# Redesigning a minibinder for a STAS domain-containing protein from Balneolaceae

Target sequence: MNIIDTHKEGQVLSVTIHSHFNLRTKNKIESRLTPGINKLTINLINCNFIDSEGVIFLHEWLKSGNDLLLKKPPPIFFEILEILELDDLWDLENIIIN

Starting binder: MEREIIRLPAFDENGKLYVAEFEILEGADYDSYFDEDNELVIDGEEDSVIIRDIEIAETEEEAEKLKEIYRKKMREDLKKRGLIPKD

Co-folded model of the target and the binder:
């Protein structure tokens, strides 16, 4: 069973994560990032596990000057952001959609 | 052949904090999740992962102490990587 589904359109990679957002999921997403992609849209509606590797990956993505949309992140995502004190650095109202 | 040590914080669905410390071959892939018995699993291919310790915060006081330790450590690493501002 695939751990993610992806769809590429133009410069956007759209990803649905089916259960875990961890290092393995990050590596799968990275394998689908071809040159020219500068926006990630990630659907987290079915995601029940996120660790710091997932959150740090997204932070690195933003620091590289790329765009990010997160759909329906679970509460634990925000807890990790707060622990790492990244929530003040992210433009959350433009990144998070529910 | 190089190995790295990873300390990985993870929260279960009830917000309980776990911290796994494990060795992994540099660049190796691993999966992480809570199994159906709510045990934190770190799974790598062909014995690439060696678990050293799993710390569990049993109380909110323990959780707050572990969070502070991890905040300091992770933020130092992020500063070194240029991912957050240096002091």
């Amino acid at each position: 069973m695939n751990i993610i589904d992806t769809h590429k359109e133009g410069q956007v990679l759209s990803v649905t994560i089916h259960s875990h957002f961890n290092l393995r999921t990050k590596n799968k997403i990275e394998s689908r990032l071809t040159p020219g992609i500068n926006k990630l849209t990630i659907n987290l509606i079915n995601c029940n596990f996120i660790d710091s590797e997932g959150v740090i990956f997204l932070h690195e993505w933003l620091k590289s000057g790329n765009d990010l949309l997160l759909k329906k992140p679970p509460p634990i995502f925000f807890e990790i952001l707060e622990i790492l004190e990244l929530d003040d650095l992210w433009d959350l109202e433009n990144i998070i959609i529910n | 052949m190089e190995r790295e040590i990873i300390r990985l914080p993870a929260f279960d669905e009830n917000g309980k904090l776990y911290v796994a410390e494990f060795e992994i071959l540099e660049g190796a892939d691993y999966d992480s999740y809570f199994d159906e018995d709510n045990e934190l699993v770190i799974d790598g291919e062909e014995d690439s992962v060696i678990i050293r310790d799993i710390e569990i915060a049993e109380t909110e006081e323990e959780a707050e102490k572990l969070k502070e330790i991890y905040r300091k450590k992770m933020r130092e690493d992020l500063k070194k990587r240029g991912l957050i501002p240096k002091d």

Every structure and binding outcome described here is computed, not measured.

## E39S

What does E39S do on the binder's fourth strand? Predicted affinity hardly moves. Neither side chain keeps in contact with the target, and the starting design remains the reference.

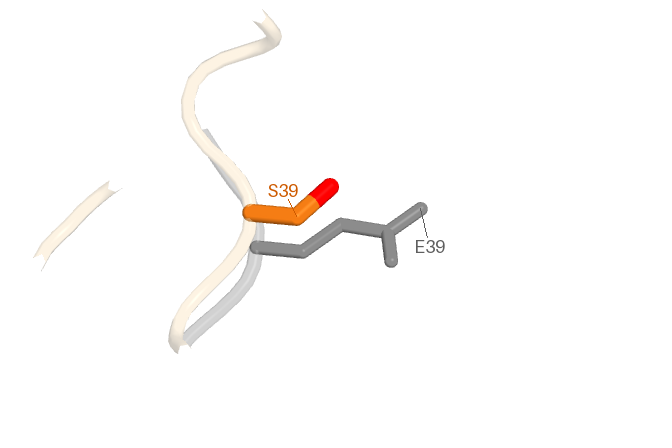
E39S has no target residue near enough to draw; close-ups show old side chains in gray, new ones in orange and target residues in blue. Dashes in these pictures mark polar contacts in a single prediction; the text counts only contacts that most of the models share.

## A10L

How does A10L fare on the first strand? Predicted affinity is about the same. Leucine keeps alanine's packing against target F49 and also reaches target D51, but binder S32 stops packing on F49, possibly offsetting the gain.

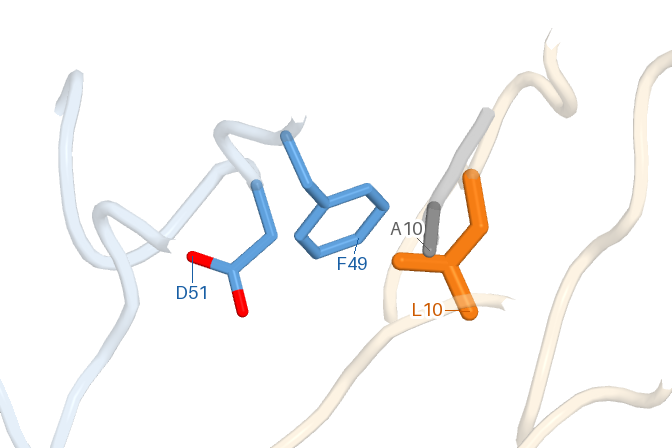
A10L with target F49 and D51.

## D31P and D43E

What happens with D31P and D43E together? Predicted affinity falls sharply, and the complex cannot be modelled confidently. D31 hydrogen-bonded to target N22 and formed a salt bridge with target R24, which D43 only grazed. Proline can make neither bond and fits strands poorly, though the pair's effects cannot be separated.

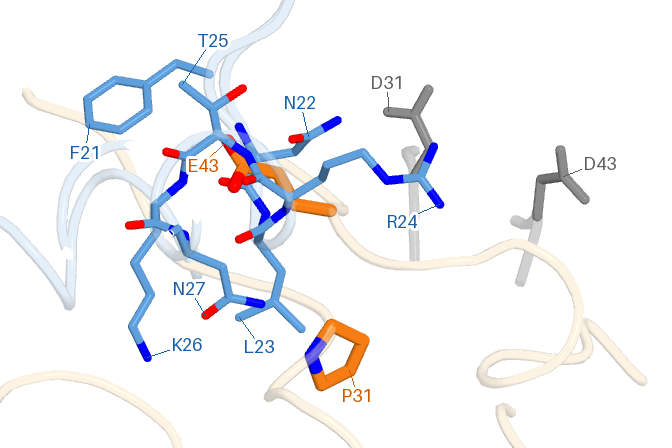
D31P and D43E, laid onto the reference pose, near target N22 and R24.

## D29I and Y30E

And the loop substitutions D29I and Y30E? Predicted affinity is far lower, with no reliable binding pose. D29 paired with target R24 and hydrogen-bonded to target N27, while Y30 packed against target L23. Together, the substitutions plausibly mismatch the surface, putting hydrocarbon by polar groups and charge by a leucine.

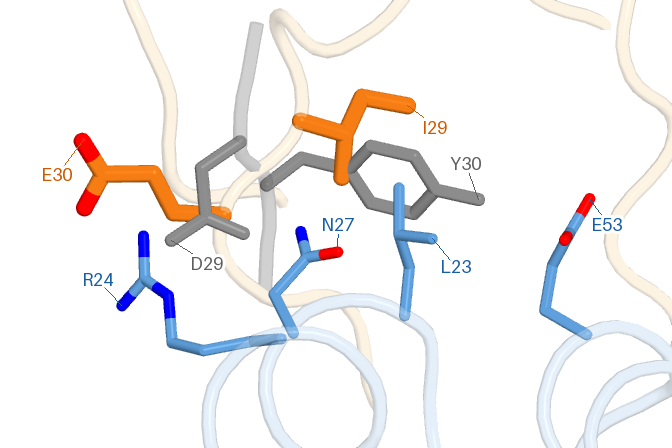
D29I and Y30E, laid onto the reference pose, with target L23, R24 and N27.

## Y30W, Y33F and F34R

What follows from Y30W, Y33F and F34R? Predicted affinity drops steeply, and the binder's placement becomes uncertain. The original rings lay against target L23, H20 and F49, respectively. Extra bulk, a missing hydroxyl or a new charge could each contribute.

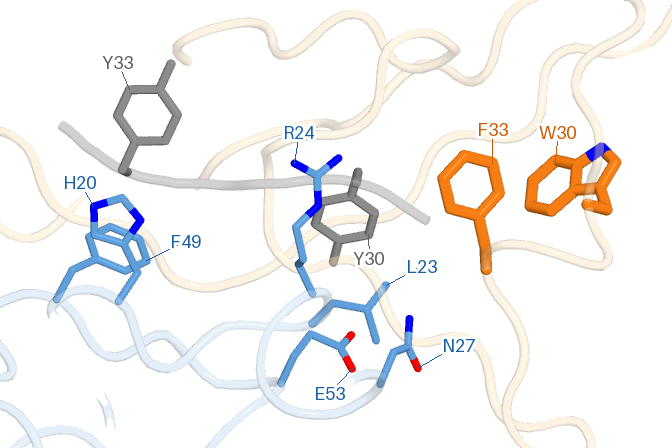
Y30W and Y33F, laid onto the reference pose, near target H20, L23 and F49.

## R52K and E55Q

Do R52K and E55Q, on the fifth strand, matter? Predicted affinity rises, and this design becomes the reference. Neither position steadily touches the target before or after, so the effect is presumably indirect. Binder I6 now packs on target D51 and E53, and binder R7 pairs backbones with target S52, while binder F11 and D31 lose some contacts.

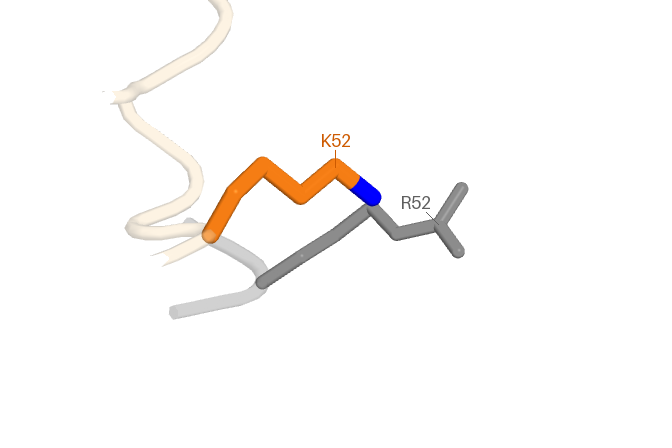
R52K, with no target residue close enough to draw.

## K67Y and R81F

What about K67Y and R81F in the binder's helix? Predicted affinity is much lower, and no trustworthy pose emerges. In the reference, K67 forms a salt bridge with target E79 and packs on target I83, while R81 rests on target I56. Trading flexible, positive side chains for rings may suit this acidic target poorly.

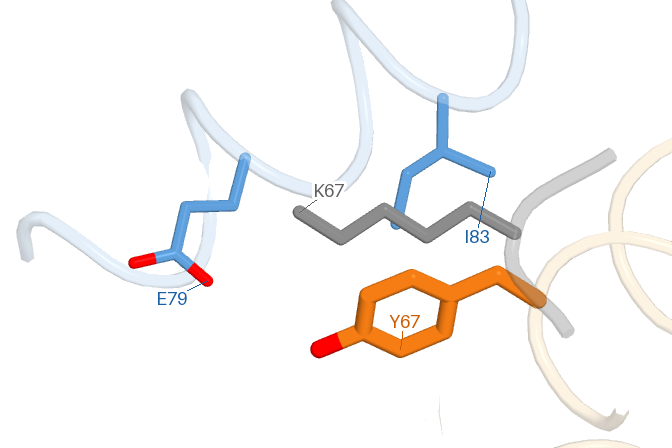
K67Y with target E79 and I83.

## F34L

How does F34L compare on the third strand? Predicted affinity falls. Leucine still meets target F49, but probably fits it less well than another aromatic ring does. The backbone pairing between binder R7 and target S52 also disappears.

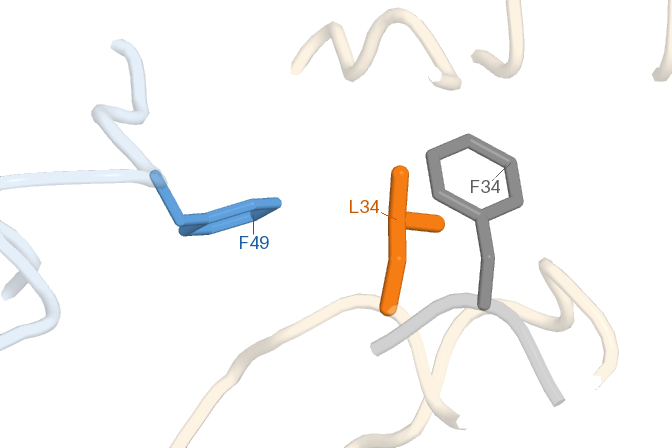
F34L with target F49.

## R7K

What does R7K change on the first strand? Predicted affinity is lower. R7's backbone bonded to target S52, whereas lysine makes no lasting contact, and neighboring binder I6 leaves target D51 and E53. Both residues offer the same backbone and charge, so the contacts do not explain why the strand loosens.

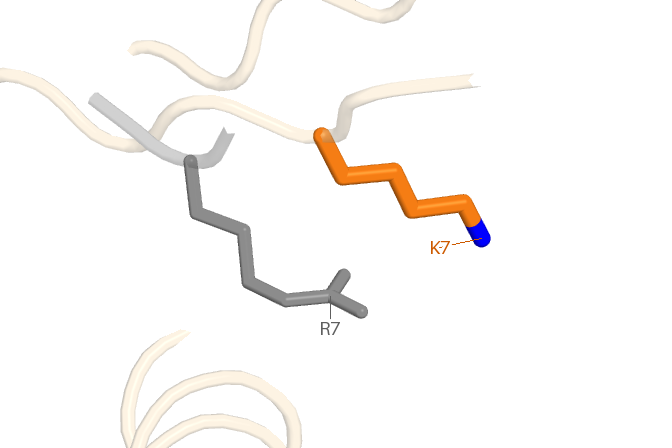
R7K, with the old binder laid onto the new pose and no target residue close enough to draw.

## Y33W

What comes of Y33W on the third strand? Predicted affinity declines. Tyrosine only brushed target F49 in this reference, and tryptophan packs on target H20. However, binder I6, R7 and L8 lose contacts, suggesting that the larger ring is accommodated at the first strand's expense.

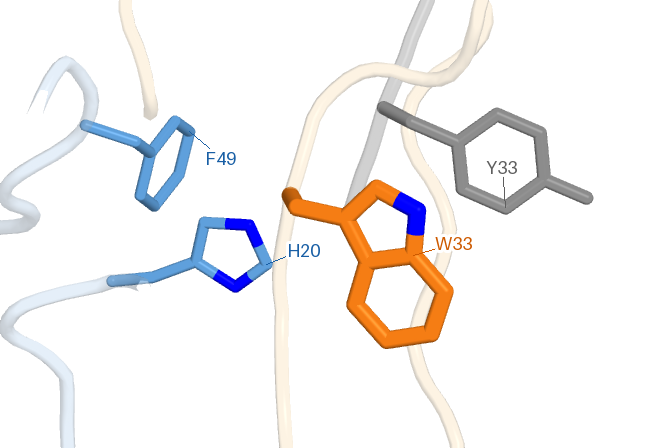
Y33W with target H20 and F49.

## P9I

What does P9I do on the first strand? Predicted affinity rises substantially, making this the new reference. Proline packed on target I80. In a shifted pose, isoleucine packs on target I83 and pairs backbones with target S52, replacing the pairing made by binder R7. Binder F11 also gains packing against target I80 and I83.

The likely explanation is that isoleucine supplies the backbone NH that proline lacks, along with a hydrophobic side chain that favors strands.

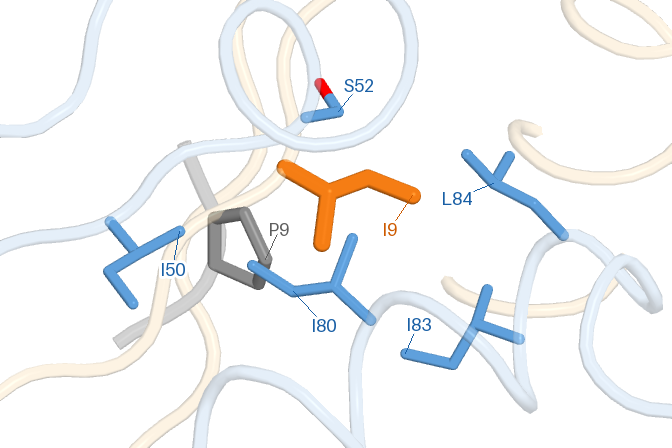
P9I with target I50, S52, I80, I83 and L84.

## M74Q, L78E and P85E

How do M74Q, L78E and P85E fare near the binder's C terminus? Predicted affinity goes down. M74 packed on target L84 and L78 on target I56, while P85 skimmed target L89. Glutamine only grazes I56, neither glutamate holds a contact, and binder R71 and R75 lose interactions with target E85. Collectively, these polar replacements seem a poor match for a hydrophobic patch.

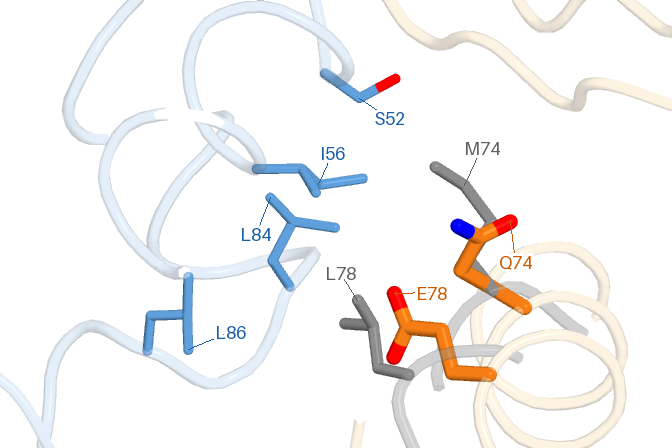
M74Q and L78E with target S52, I56, L84 and L86.

## F22V, E26P and A28G

What happens with F22V on the second strand, plus E26P and A28G in the following loop? Predicted affinity is higher, and all three carry forward into the reference. Positions 22 and 26 make no sustained target contact, and glycine adds only a light touch on target N27 to alanine's on target L23.

Nearby, binder D29 gains packing on target R24, while binder D31 trades its R24 salt bridge for a hydrogen bond to target H20. A reshaped loop may be responsible, but no single substitution can be credited.

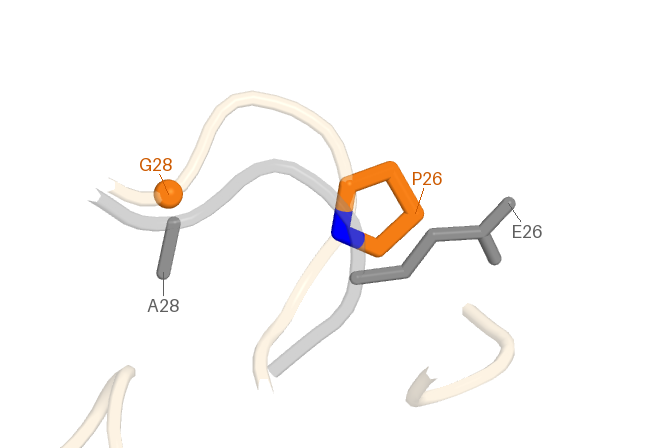
A28G and E26P, with no target residue close enough to draw.

## L8G and F11L

What is the effect of L8G and F11L? Predicted affinity is essentially unchanged, so the reference stays. Glycine gives up L8's packing on target E53. L11 keeps the phenylalanine's contacts with target I76, E79 and I80, but misses I83. Binder I9 gains packing on target I80 and L84, perhaps compensating.

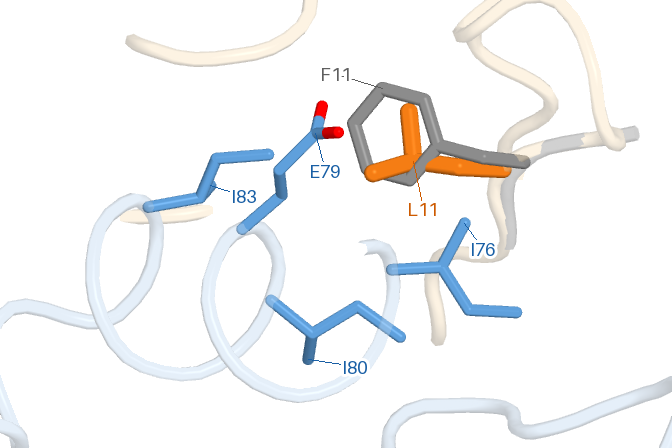
F11L with target I76, E79, I80 and I83.

## R7Q, L8R and R71M

What about R7Q, L8R and R71M? Predicted affinity falls a long way. Where leucine packed on target E53, R8 forms salt bridges with both D51 and E53. But Q7 loses the backbone hydrogen bond to target S52. M71 keeps its packing while losing arginine's salt bridge to target E85 and hydrogen bond to the target I83 backbone. These losses may outweigh the new charge pairs.

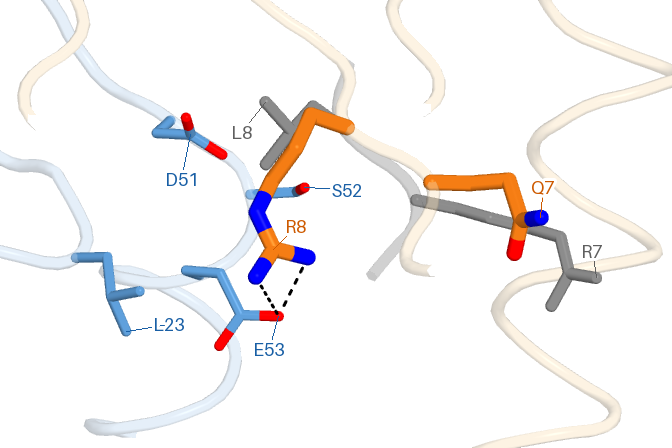
L8R and R7Q with target D51, S52 and E53.

## L8S, S32W and R81H

Where do L8S, S32W and R81H leave the binder? Predicted affinity is lower. S8 only skims the target E53 that leucine packed against, and H81 loses arginine's salt bridge to target E60. S32 hydrogen-bonded to target N22 and D51 and packed on F49, whereas tryptophan merely brushes N22. Any of these losses could matter.

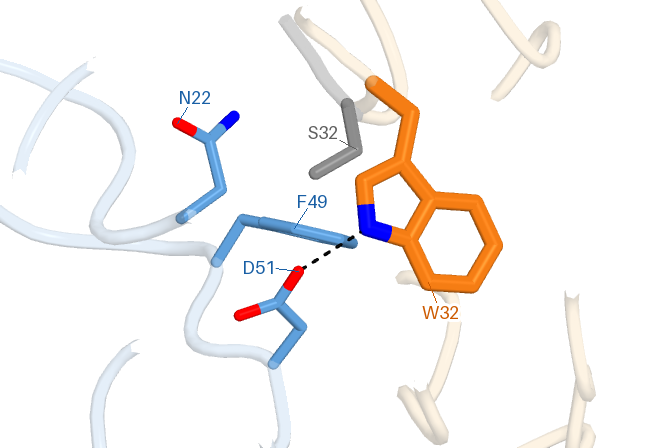
S32W with target N22, F49 and D51.

## S32T

And S32T alone? Predicted affinity holds level, and the reference keeps serine. Threonine preserves the bonds to target N22 and D51 and the packing on F49, adding a backbone hydrogen bond to target H20. A small hydroxyl-bearing side chain appears to suffice here.

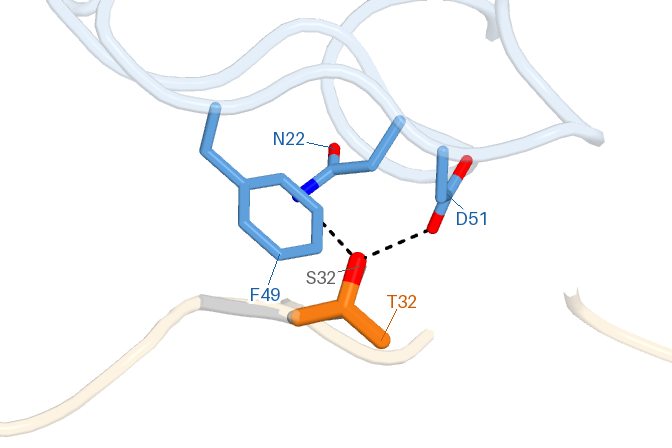
S32T with target N22, F49 and D51.

## D29I, K67R and L83Q

What do D29I, K67R and L83Q do together? Predicted affinity decreases. R67 still packs on target I83, and Q83 retains leucine's contacts with target H59, E60 and K63. I29 touches target R24 and N27 but cannot make aspartate's salt bridge or hydrogen bond. That is a plausible cost, though it is not isolated here.

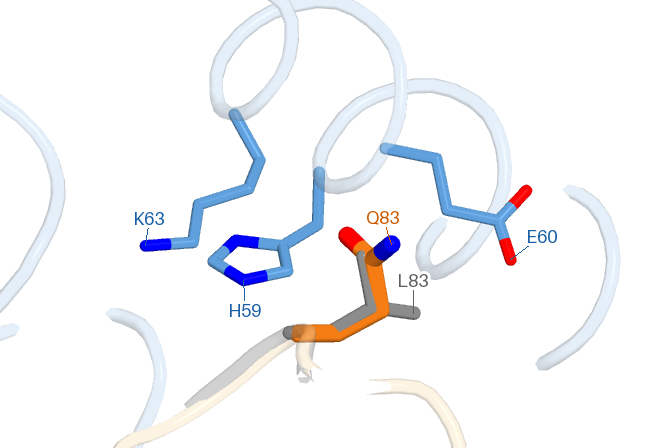
L83Q with target H59, E60 and K63.

## Y33T and D43E

How does Y33T fare alongside D43E? Predicted affinity falls. Threonine keeps tyrosine's packing on target H20 and adds a hydrogen bond, while E43, like aspartate, only grazes target R24. The contacts offer no clear explanation.

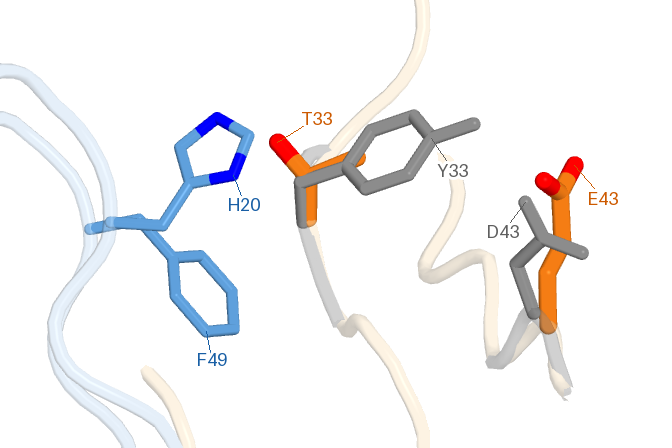
Y33T and D43E, with target H20 and F49.

## What this target wants from a binder

The best design carries P9I, F22V, E26P, A28G, R52K and E55Q. Its predicted affinity is far higher than the starting binder's, and its interface is modelled confidently.

Final binder: MEREIIRLIAFDENGKLYVAEVEILPGGDYDSYFDEDNELVIDGEEDSVIIKDIQIAETEEEAEKLKEIYRKKMREDLKKRGLIPKD

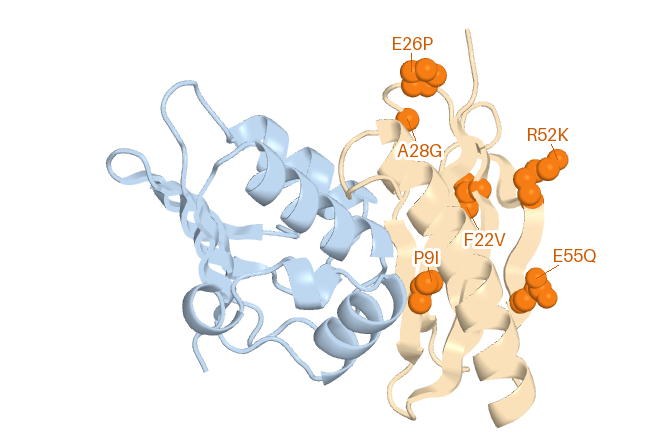
The final complex, with the target pale blue, the binder pale orange and side chains that differ from the start as orange spheres.

On the binder's first strand, the predictions favor arginine at 7 and isoleucine at 9, whose backbone pairs with target S52. They also favor a hydrophobic residue at 11 against target I76 and I80.

In the loop and third strand, the favored design has aspartates at 29 and 31 facing target R24, N27, H20 and N22. Serine or threonine at 32 bonds to target N22 and D51, while Y30, Y33 and F34 cover target L23, H20 and F49.

Along the binder's helix, the predictions favor hydrophobic M74 and L78 against target L84 and I56, with positive R71, R75 and R81 meeting target E85 and E60. Much of this evidence comes from grouped substitutions, so individual preferences are tentative.

The predictions argue against proline at 9, tryptophan at 33 and leucine at 34, and against combinations that strip charge pairs or make hydrophobic contacts polar. A new hydrogen bond or salt bridge does not guarantee higher predicted affinity, and substitutions away from the interface can raise it.